Biochemist: What surface does the binder cover? The target is a thioesterase domain-containing protein from Actinomycetes, and the binder is a 69-residue miniprotein.

Target: MTAADAAPATDDIASIEGIGAGTDHGDGDGDGDGVADADAVRLAAQINEARGEIERRMGILLTEASPERLVATMPVEGNRQPYGLLHGGASVVLAETLGSVGANLDAPPGSMAVGIEINASHHRSATSGTVTAVATRIRSGRTLVTYDIRITDDAGQVTCTCRLTCMIRSGLPTGAQEPLRT

Starting binder: MRFEPFEIVEERDDDGRRRLRLVFVDDALSDDEREEMQEEFERLVDEGYTESLIFYFMLFLSAQLLRRR

Folding the sequences together gives this model.
């Protein structure tokens, strides 16, 4: 199975120069884009306030959140494997978090999503700094939703690619903080 | 802003007992949507879930309702 990120021998198509130079300063429509981005940034901040125990320990922070696209960061420090490189499993937790948030945003009101499968390919080690994950929705179905997650280092190099599949369920997952009293 | 249309407020009754209340802080949600959130909130409280889990669920519920439009 070939991942979407085939091993390109040539250069990066998304060069900074081509995109940065193309943005006009005439910005009548930029307000619409800014409003959409502002909503995604605000939602990410709210989700961070409610993030779970592992996300707090690993320093995972969302910077954008929507059903279609999510962005999060994670430091390498505190998440290293014994040889000092970012632990491959830490990348998987980052991907699982991001895709799960997306799936929960995608779900019908009152439904929640639970991850049922994730796979990962590790392409490059991250040695320091921060990694950035971008999740994009592959498909939204009635029962299943899938996300593609790409993780890059500070230099923009892809370190890991993942695919997460979530199952949509009504209500909270069985066993989530079971009531302690009747 | 549309993404924080509610708060969960802890208050104490006259006996000093702790209770949670759902408060809507803007007009982003319709009356029907607010009723839907209130019903789910009361169910989760009656089931005895923690405040943090209730907030987490309600955050996604509000986002899902706003997107449904």
């Amino acid at each position: 199975m070939t991942a979407a990120d085939a091993a390109p021998a040539t250069d990066d198509i998304a060069s900074i120069e081509g995109i940065g130079a193309g943005t006009d300063h005439g910005d009548g429509d930029g307000d619409g884009d800014g409003v959409a981005d502002a909503d995604a940034v605000r939602l990410a901040a709210q989700i961070n306030e409610a993030r779970g125990e592992i996300e707090r320990r690993m320093g995972i922070l969302l910077t954008e959140a929507s059903p279609e696209r999510l962005v999060a960061t994670m430091p390498v420090e505190g998440n290293r494997q014994p040889y000092g490189l970012l632990h491959g499993g830490a990348s998987v937790v980052l991907a699982e978090t991001l895709g799960s948030v997306g799936a929960n945003l995608d779900a019908p009101p009152g439904s929640m999503a639970v991850g049922i499968e994730i796979n990962a390919s590790h392409h490059r080690s991250a040695t320091s700094g921060t990694v950035t994950a971008v999740a994009t929705r592959i498909r939204s179905g009635r029962t299943l939703v899938t996300y593609d997650i790409r993780i890059t280092d500070d230099a923009g190099q892809v370190t890991c690619t993942c695919r997460l599949t979530c199952m949509i369920r009504s209500g909270l997952p069985t066993g989530a903080q079971e009531p302690l009293r009747t | 802003m549309r993404f924080e249309p509610f708060e969960i407020v802890e208050e104490r009754d006259d006996d000093g007992r702790r209770r949670l209340r759902l408060v809507f802080v803007d007009d982003a949600l319709s009356d029907d949507e607010r009723e839907e959130m209130q019903e789910e909130f009361e169910r989760l409280v009656d089931e005895g879930y923690t405040e943090s889990l209730i907030f987490y669920f309600m955050l996604f519920l509000s986002a899902q309702l706003l997107r449904r439009r």

Structural biologist: It covers the target's helical residues around Q46 and N104, the P109 loop, strand residue M112 and the loop from L172 onward. All structures and binding changes here are computed, not measured. Each trial is compared with the template, the best design up to that point.

Biochemist: Should I prioritize the binder swaps L53W and Q64T?

Structural biologist: No, predicted binding falls sharply, and no reliable pose emerges. In the binder's second helix, L53 rests against target L172 and Q177, while Q64 hydrogen-bonds to the target backbone at N104, G110 and S111. Threonine is probably too short for that, though tryptophan may contribute.

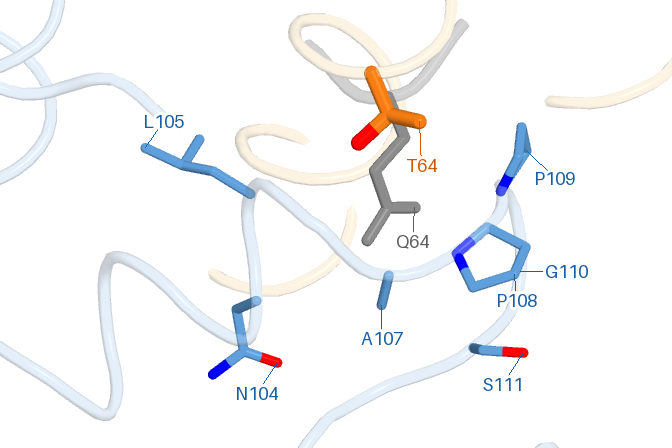
Q64T near target N104, G110 and S111, with the old side chain gray, the new one orange and target residues blue. In every panel, a dashed line is a polar contact in that particular model; the description keeps to bonds found in a majority of the models.

Biochemist: Would ordering F3T, Y56W and R67E give me a better binder?

Structural biologist: No, a worse one, by prediction. Binder loop residue 3 keeps its backbone bond to target Q46 but leaves R42. W56 trades target M112 for A50 and R51, and E67 still touches P67. The blame can't be divided.

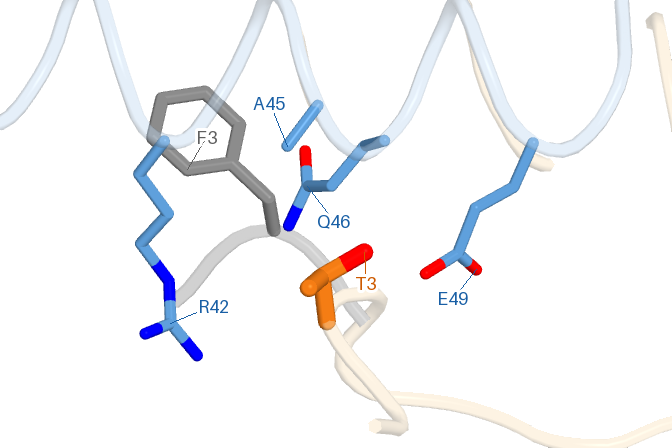
F3T near target R42 and Q46, with the old binder laid onto the new pose.

Biochemist: Would E4W with F60W bind any differently from the template?

Structural biologist: Yes, far more weakly in the model, with no trustworthy pose. Binder E4 lies against target Q46, and F60 nestles among I47, V101, N104, L105 and M112. Tryptophan may overfill that largely hydrophobic pocket.

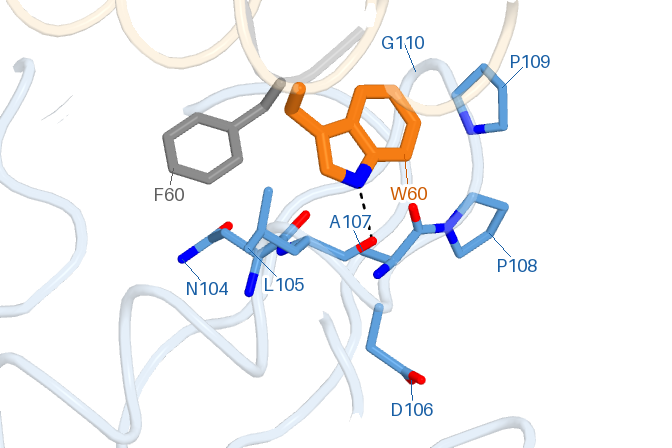
F60W near target N104, L105 and the P109 loop.

Biochemist: True or false: F60Y with R68M would outperform the template.

Structural biologist: False, it is predicted to fall far short, and its placement is uncertain. Tyrosine could bury a polar hydroxyl in that pocket, although changing binder R68, which leans on target P109, may also matter.

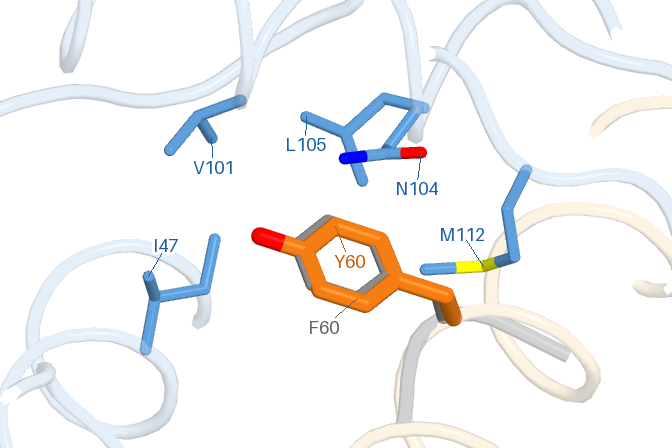
F60Y among target I47, V101 and L105, with the variant laid onto the earlier pose.

Biochemist: Would E36Q with Q64I bind better or worse?

Structural biologist: Much worse, the model says, again without a dependable pose. E36, in the binder's first helix, only grazes target P109. I suspect isoleucine, which cannot make glutamine's side-chain hydrogen bonds.

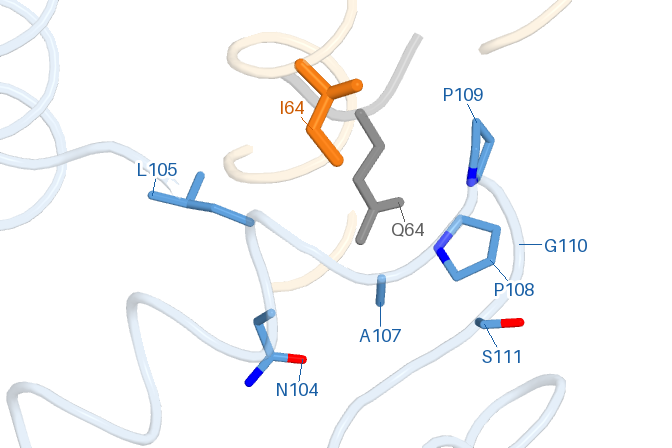
Q64I near target N104, G110 and S111.

Biochemist: How would Y56G, F57K and Q64Y affect the bound state?

Structural biologist: The modelled complex is greatly destabilised, and the binder shifts. G56 loses target M112. K57 bonds to the backbone of target S111 but gives up phenylalanine's contacts with G110, M112, G171 and L172. Y64 touches D106, P108 and P109 without glutamine's hydrogen bonds. New bonds around target Q177 evidently don't compensate.

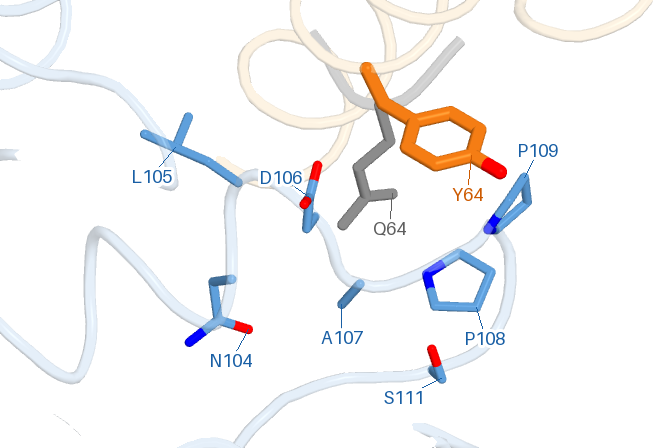
Q64Y near target D106, P108 and P109.

Biochemist: Should I prioritize F60W with R67Y?

Structural biologist: No, predicted binding falls. Here W60 reaches the same pocket residues as phenylalanine, and Y67 still touches target P67. So tryptophan can enter, though perhaps uncomfortably. Binder E4 also comes near target E49, a possible repulsion.

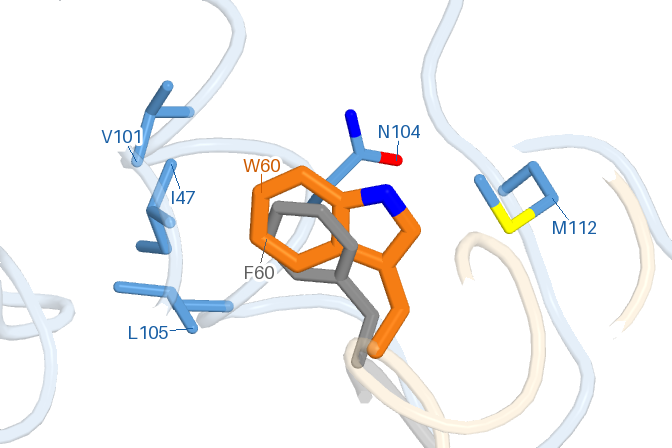
F60W among target I47, V101, L105 and M112.

Biochemist: Would ordering L59V get me a better binder?

Structural biologist: Yes, a better one by prediction, and it becomes the template. In the second helix, leucine touches target Q46 and I47, while valine touches just Q46. The contacts don't explain the gain, but a smaller side chain may let the helices sit together more easily.

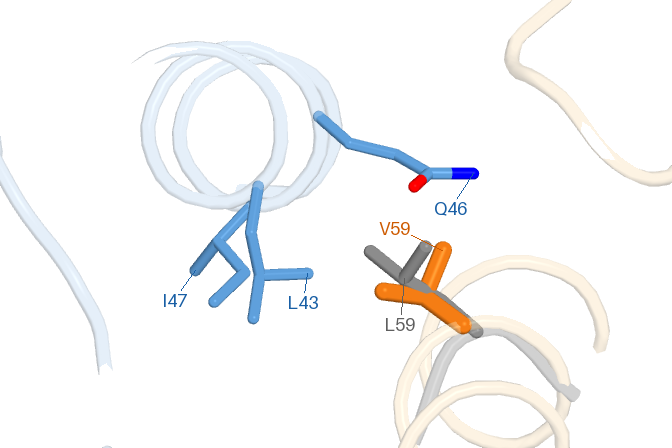
L59V near target L43, Q46 and I47.

Biochemist: Would Y49V with R67H bind any differently?

Structural biologist: Yes, more weakly in the model. Binder loop residue Y49 spreads across target L172, A176, Q177 and P179, whereas valine only brushes A176. H67 touches P67 but lacks the bond arginine makes to the target's D106 backbone in this template. Either loss could matter.

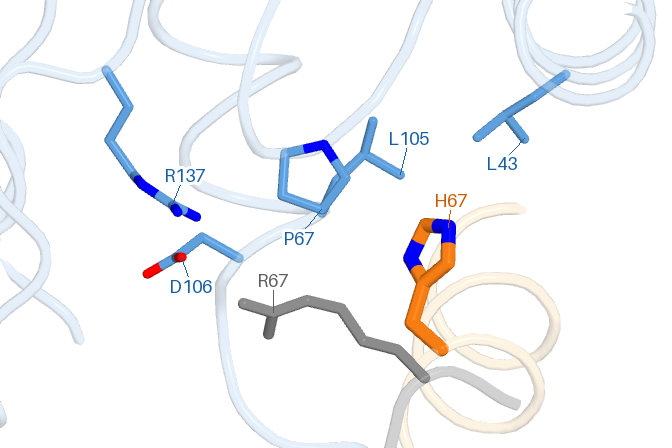
R67H near target P67 and D106.

Biochemist: True or false: Y56F, F57L and R68Y together would beat the template.

Structural biologist: False, they are expected to underperform. F56 keeps target A50 but loses M112, and L57 retains only L172. Y68 extends across A107, P108 and P109, but the binder shifts and its F60 loses target I47 and V101. Poorer central packing is a plausible cause.

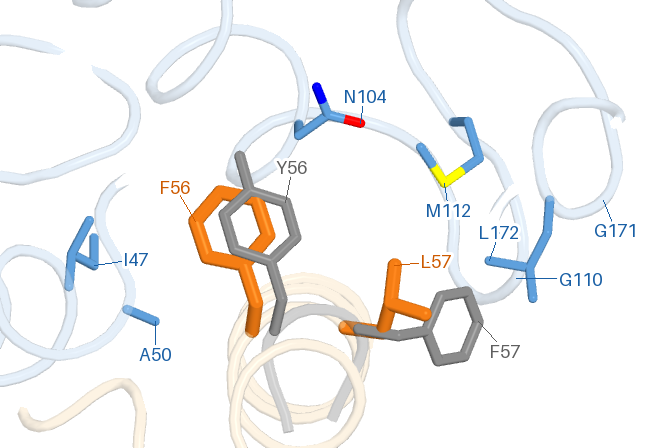
F57L and Y56F near target A50, M112 and L172.

Biochemist: Would F3E bind better or worse?

Structural biologist: Worse, by prediction. Phenylalanine lies against target R42 and Q46, while glutamate scarcely reaches R42. The opposite charges apparently don't repay the lost contact.

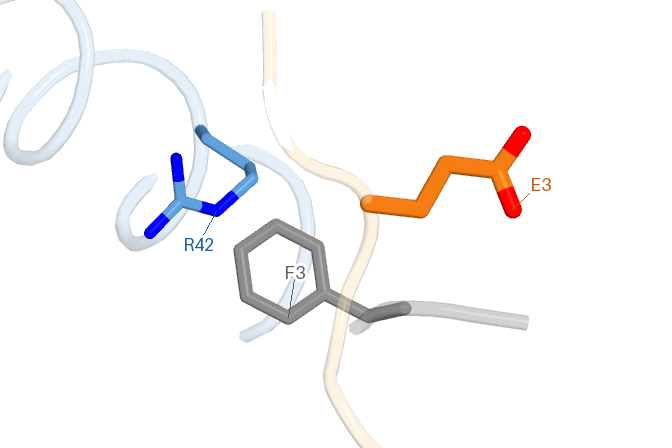
F3E near target R42, with the old binder laid onto the new pose.

Biochemist: What do D26N, L53F and F55L do to the bound state?

Structural biologist: They stabilise it in the model, and all are carried forward. F53 reaches beyond target L172 to P173 and A176, and binder E47, G48 and T50 gain backbone bonds with Q177, E178 and A176. L55 keeps target A50 but releases Q46 and E49. Residue 26 makes no lasting contact either way. The larger ring may help seat the target loop, but no swap is isolated.

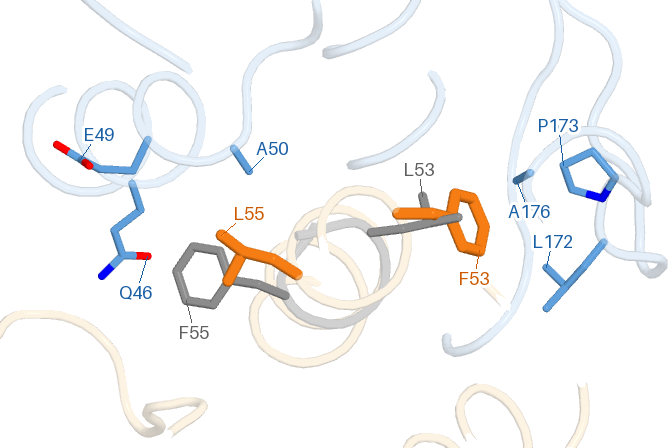
L53F and F55L near target A50, L172, P173 and A176.

Biochemist: Should I prioritize D31P?

Structural biologist: There is no particular reason to, as predicted binding is about unchanged. Neither residue at this first-helix position engages the target, and the template stays.

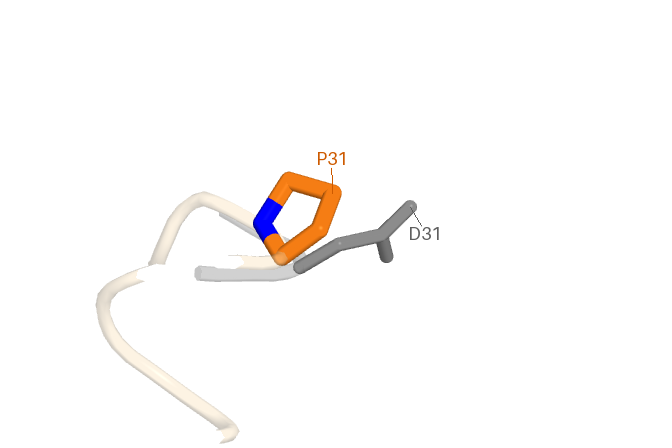
D31P, with no target residue close enough to draw.

Biochemist: Would ordering E4L with L44A give me a better binder?

Structural biologist: Yes, the prediction improves, making this the template. L4 settles against target Q46, which glutamate only skims. Position 44, in the first helix, grazes L172 before and after. Binder F3 gains target A45, and Y49 gains P173. Removing a negative charge near target E49 may help, though the swaps share the credit.

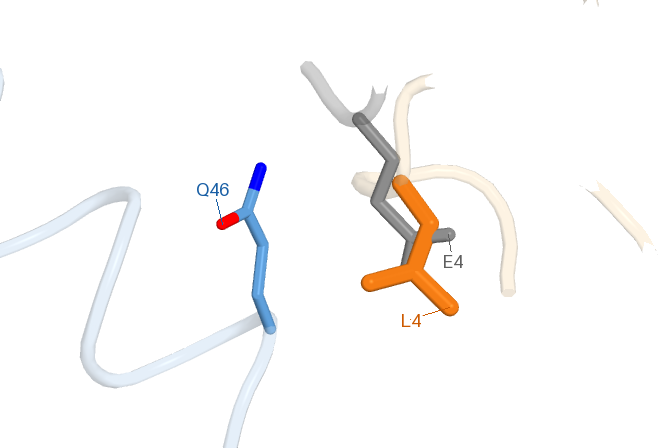
E4L beside target Q46.

Biochemist: Would R2S bind any differently?

Structural biologist: Yes, more strongly in the model, so the template takes it on. Arginine hardly meets target E49, despite its complementary charge, whereas serine hydrogen-bonds to it. Binder F3 adds a backbone bond to E49, and L4 now touches it too. The short side chain probably lets this loop lie closer.

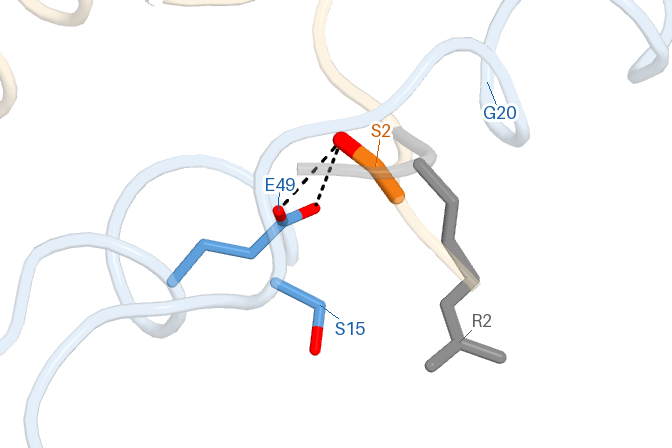
R2S near target E49, with the old binder laid onto the new pose.

Biochemist: True or false: Y56F with M58I would outperform the template.

Structural biologist: False, it is predicted to bind less well. In this template, Y56 touches target A50 and M112 and hydrogen-bonds to N104. Phenylalanine keeps only M112, which binder F53 now also reaches. Position 58 has no lasting target contact, so I suspect the missing hydroxyl.

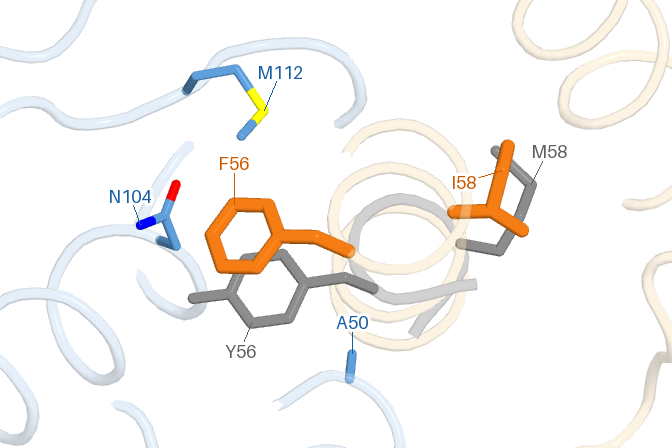
Y56F and M58I, with target A50, N104 and M112.

Biochemist: Would F3N with Y56F bind better or worse?

Structural biologist: Neither, the prediction is about the same, so the template stays. F56 again loses target N104 and A50, and binder G48 loses its bond to E178. N3 preserves phenylalanine's contacts and adds a side-chain bond to target E49. That may offset the losses, or M58I may be more costly than it looks.

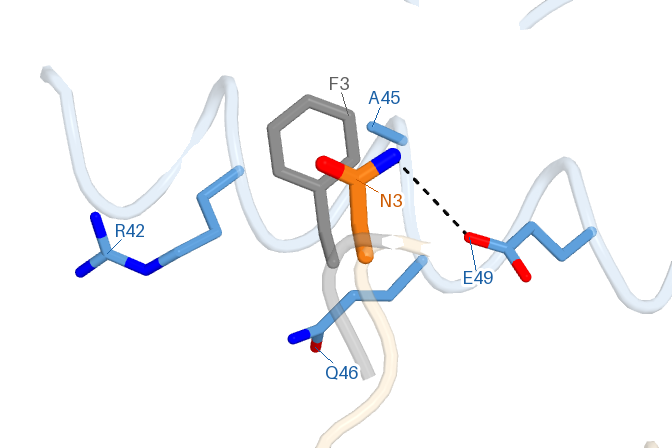
F3N near target A45, Q46 and E49.

Biochemist: Which design is best overall?

Structural biologist: The one carrying R2S, E4L, D26N, L44A, L53F, F55L and L59V. It is predicted to bind far better than the starting binder, with a confidently modelled interface.

Final binder: MSFLPFEIVEERDDDGRRRLRLVFVNDALSDDEREEMQEEFERAVDEGYTESFILYFMVFLSAQLLRRR

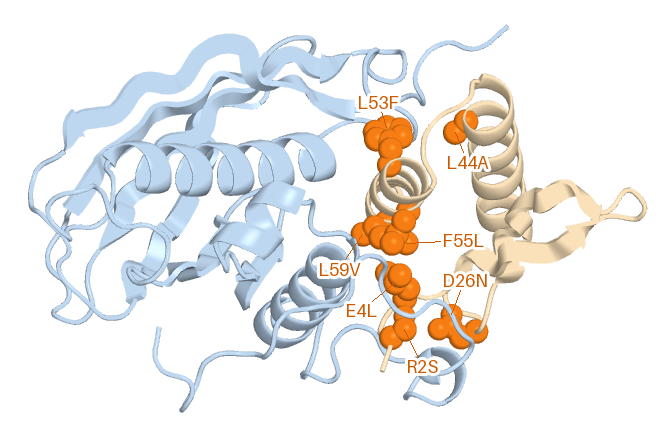
The final complex, with the target pale blue, the binder pale orange and side chains that differ from the start as orange spheres.

Biochemist: So what does this target want from a binder?

Structural biologist: The predictions favor phenylalanine at binder position 60, filling the hydrophobic pocket, and glutamine at 64, bonding to the target backbone. Every variant changing either fares worse, though always alongside other swaps. Around them, the favored set has aromatic Y49, F53 and F57 against the target's L172 loop, Y56 reaching N104, R67 reaching the D106 backbone, and a compact valine at 59.

Near target Q46 and E49, the predictions favor a small hydrogen-bonding residue at binder position 2 and, less certainly, leucine at 4. Position 3 suits phenylalanine and perhaps asparagine. They argue against glutamate at 3, enlarging F60, replacing the amide of Q64 and giving up the rings at 49 and 57.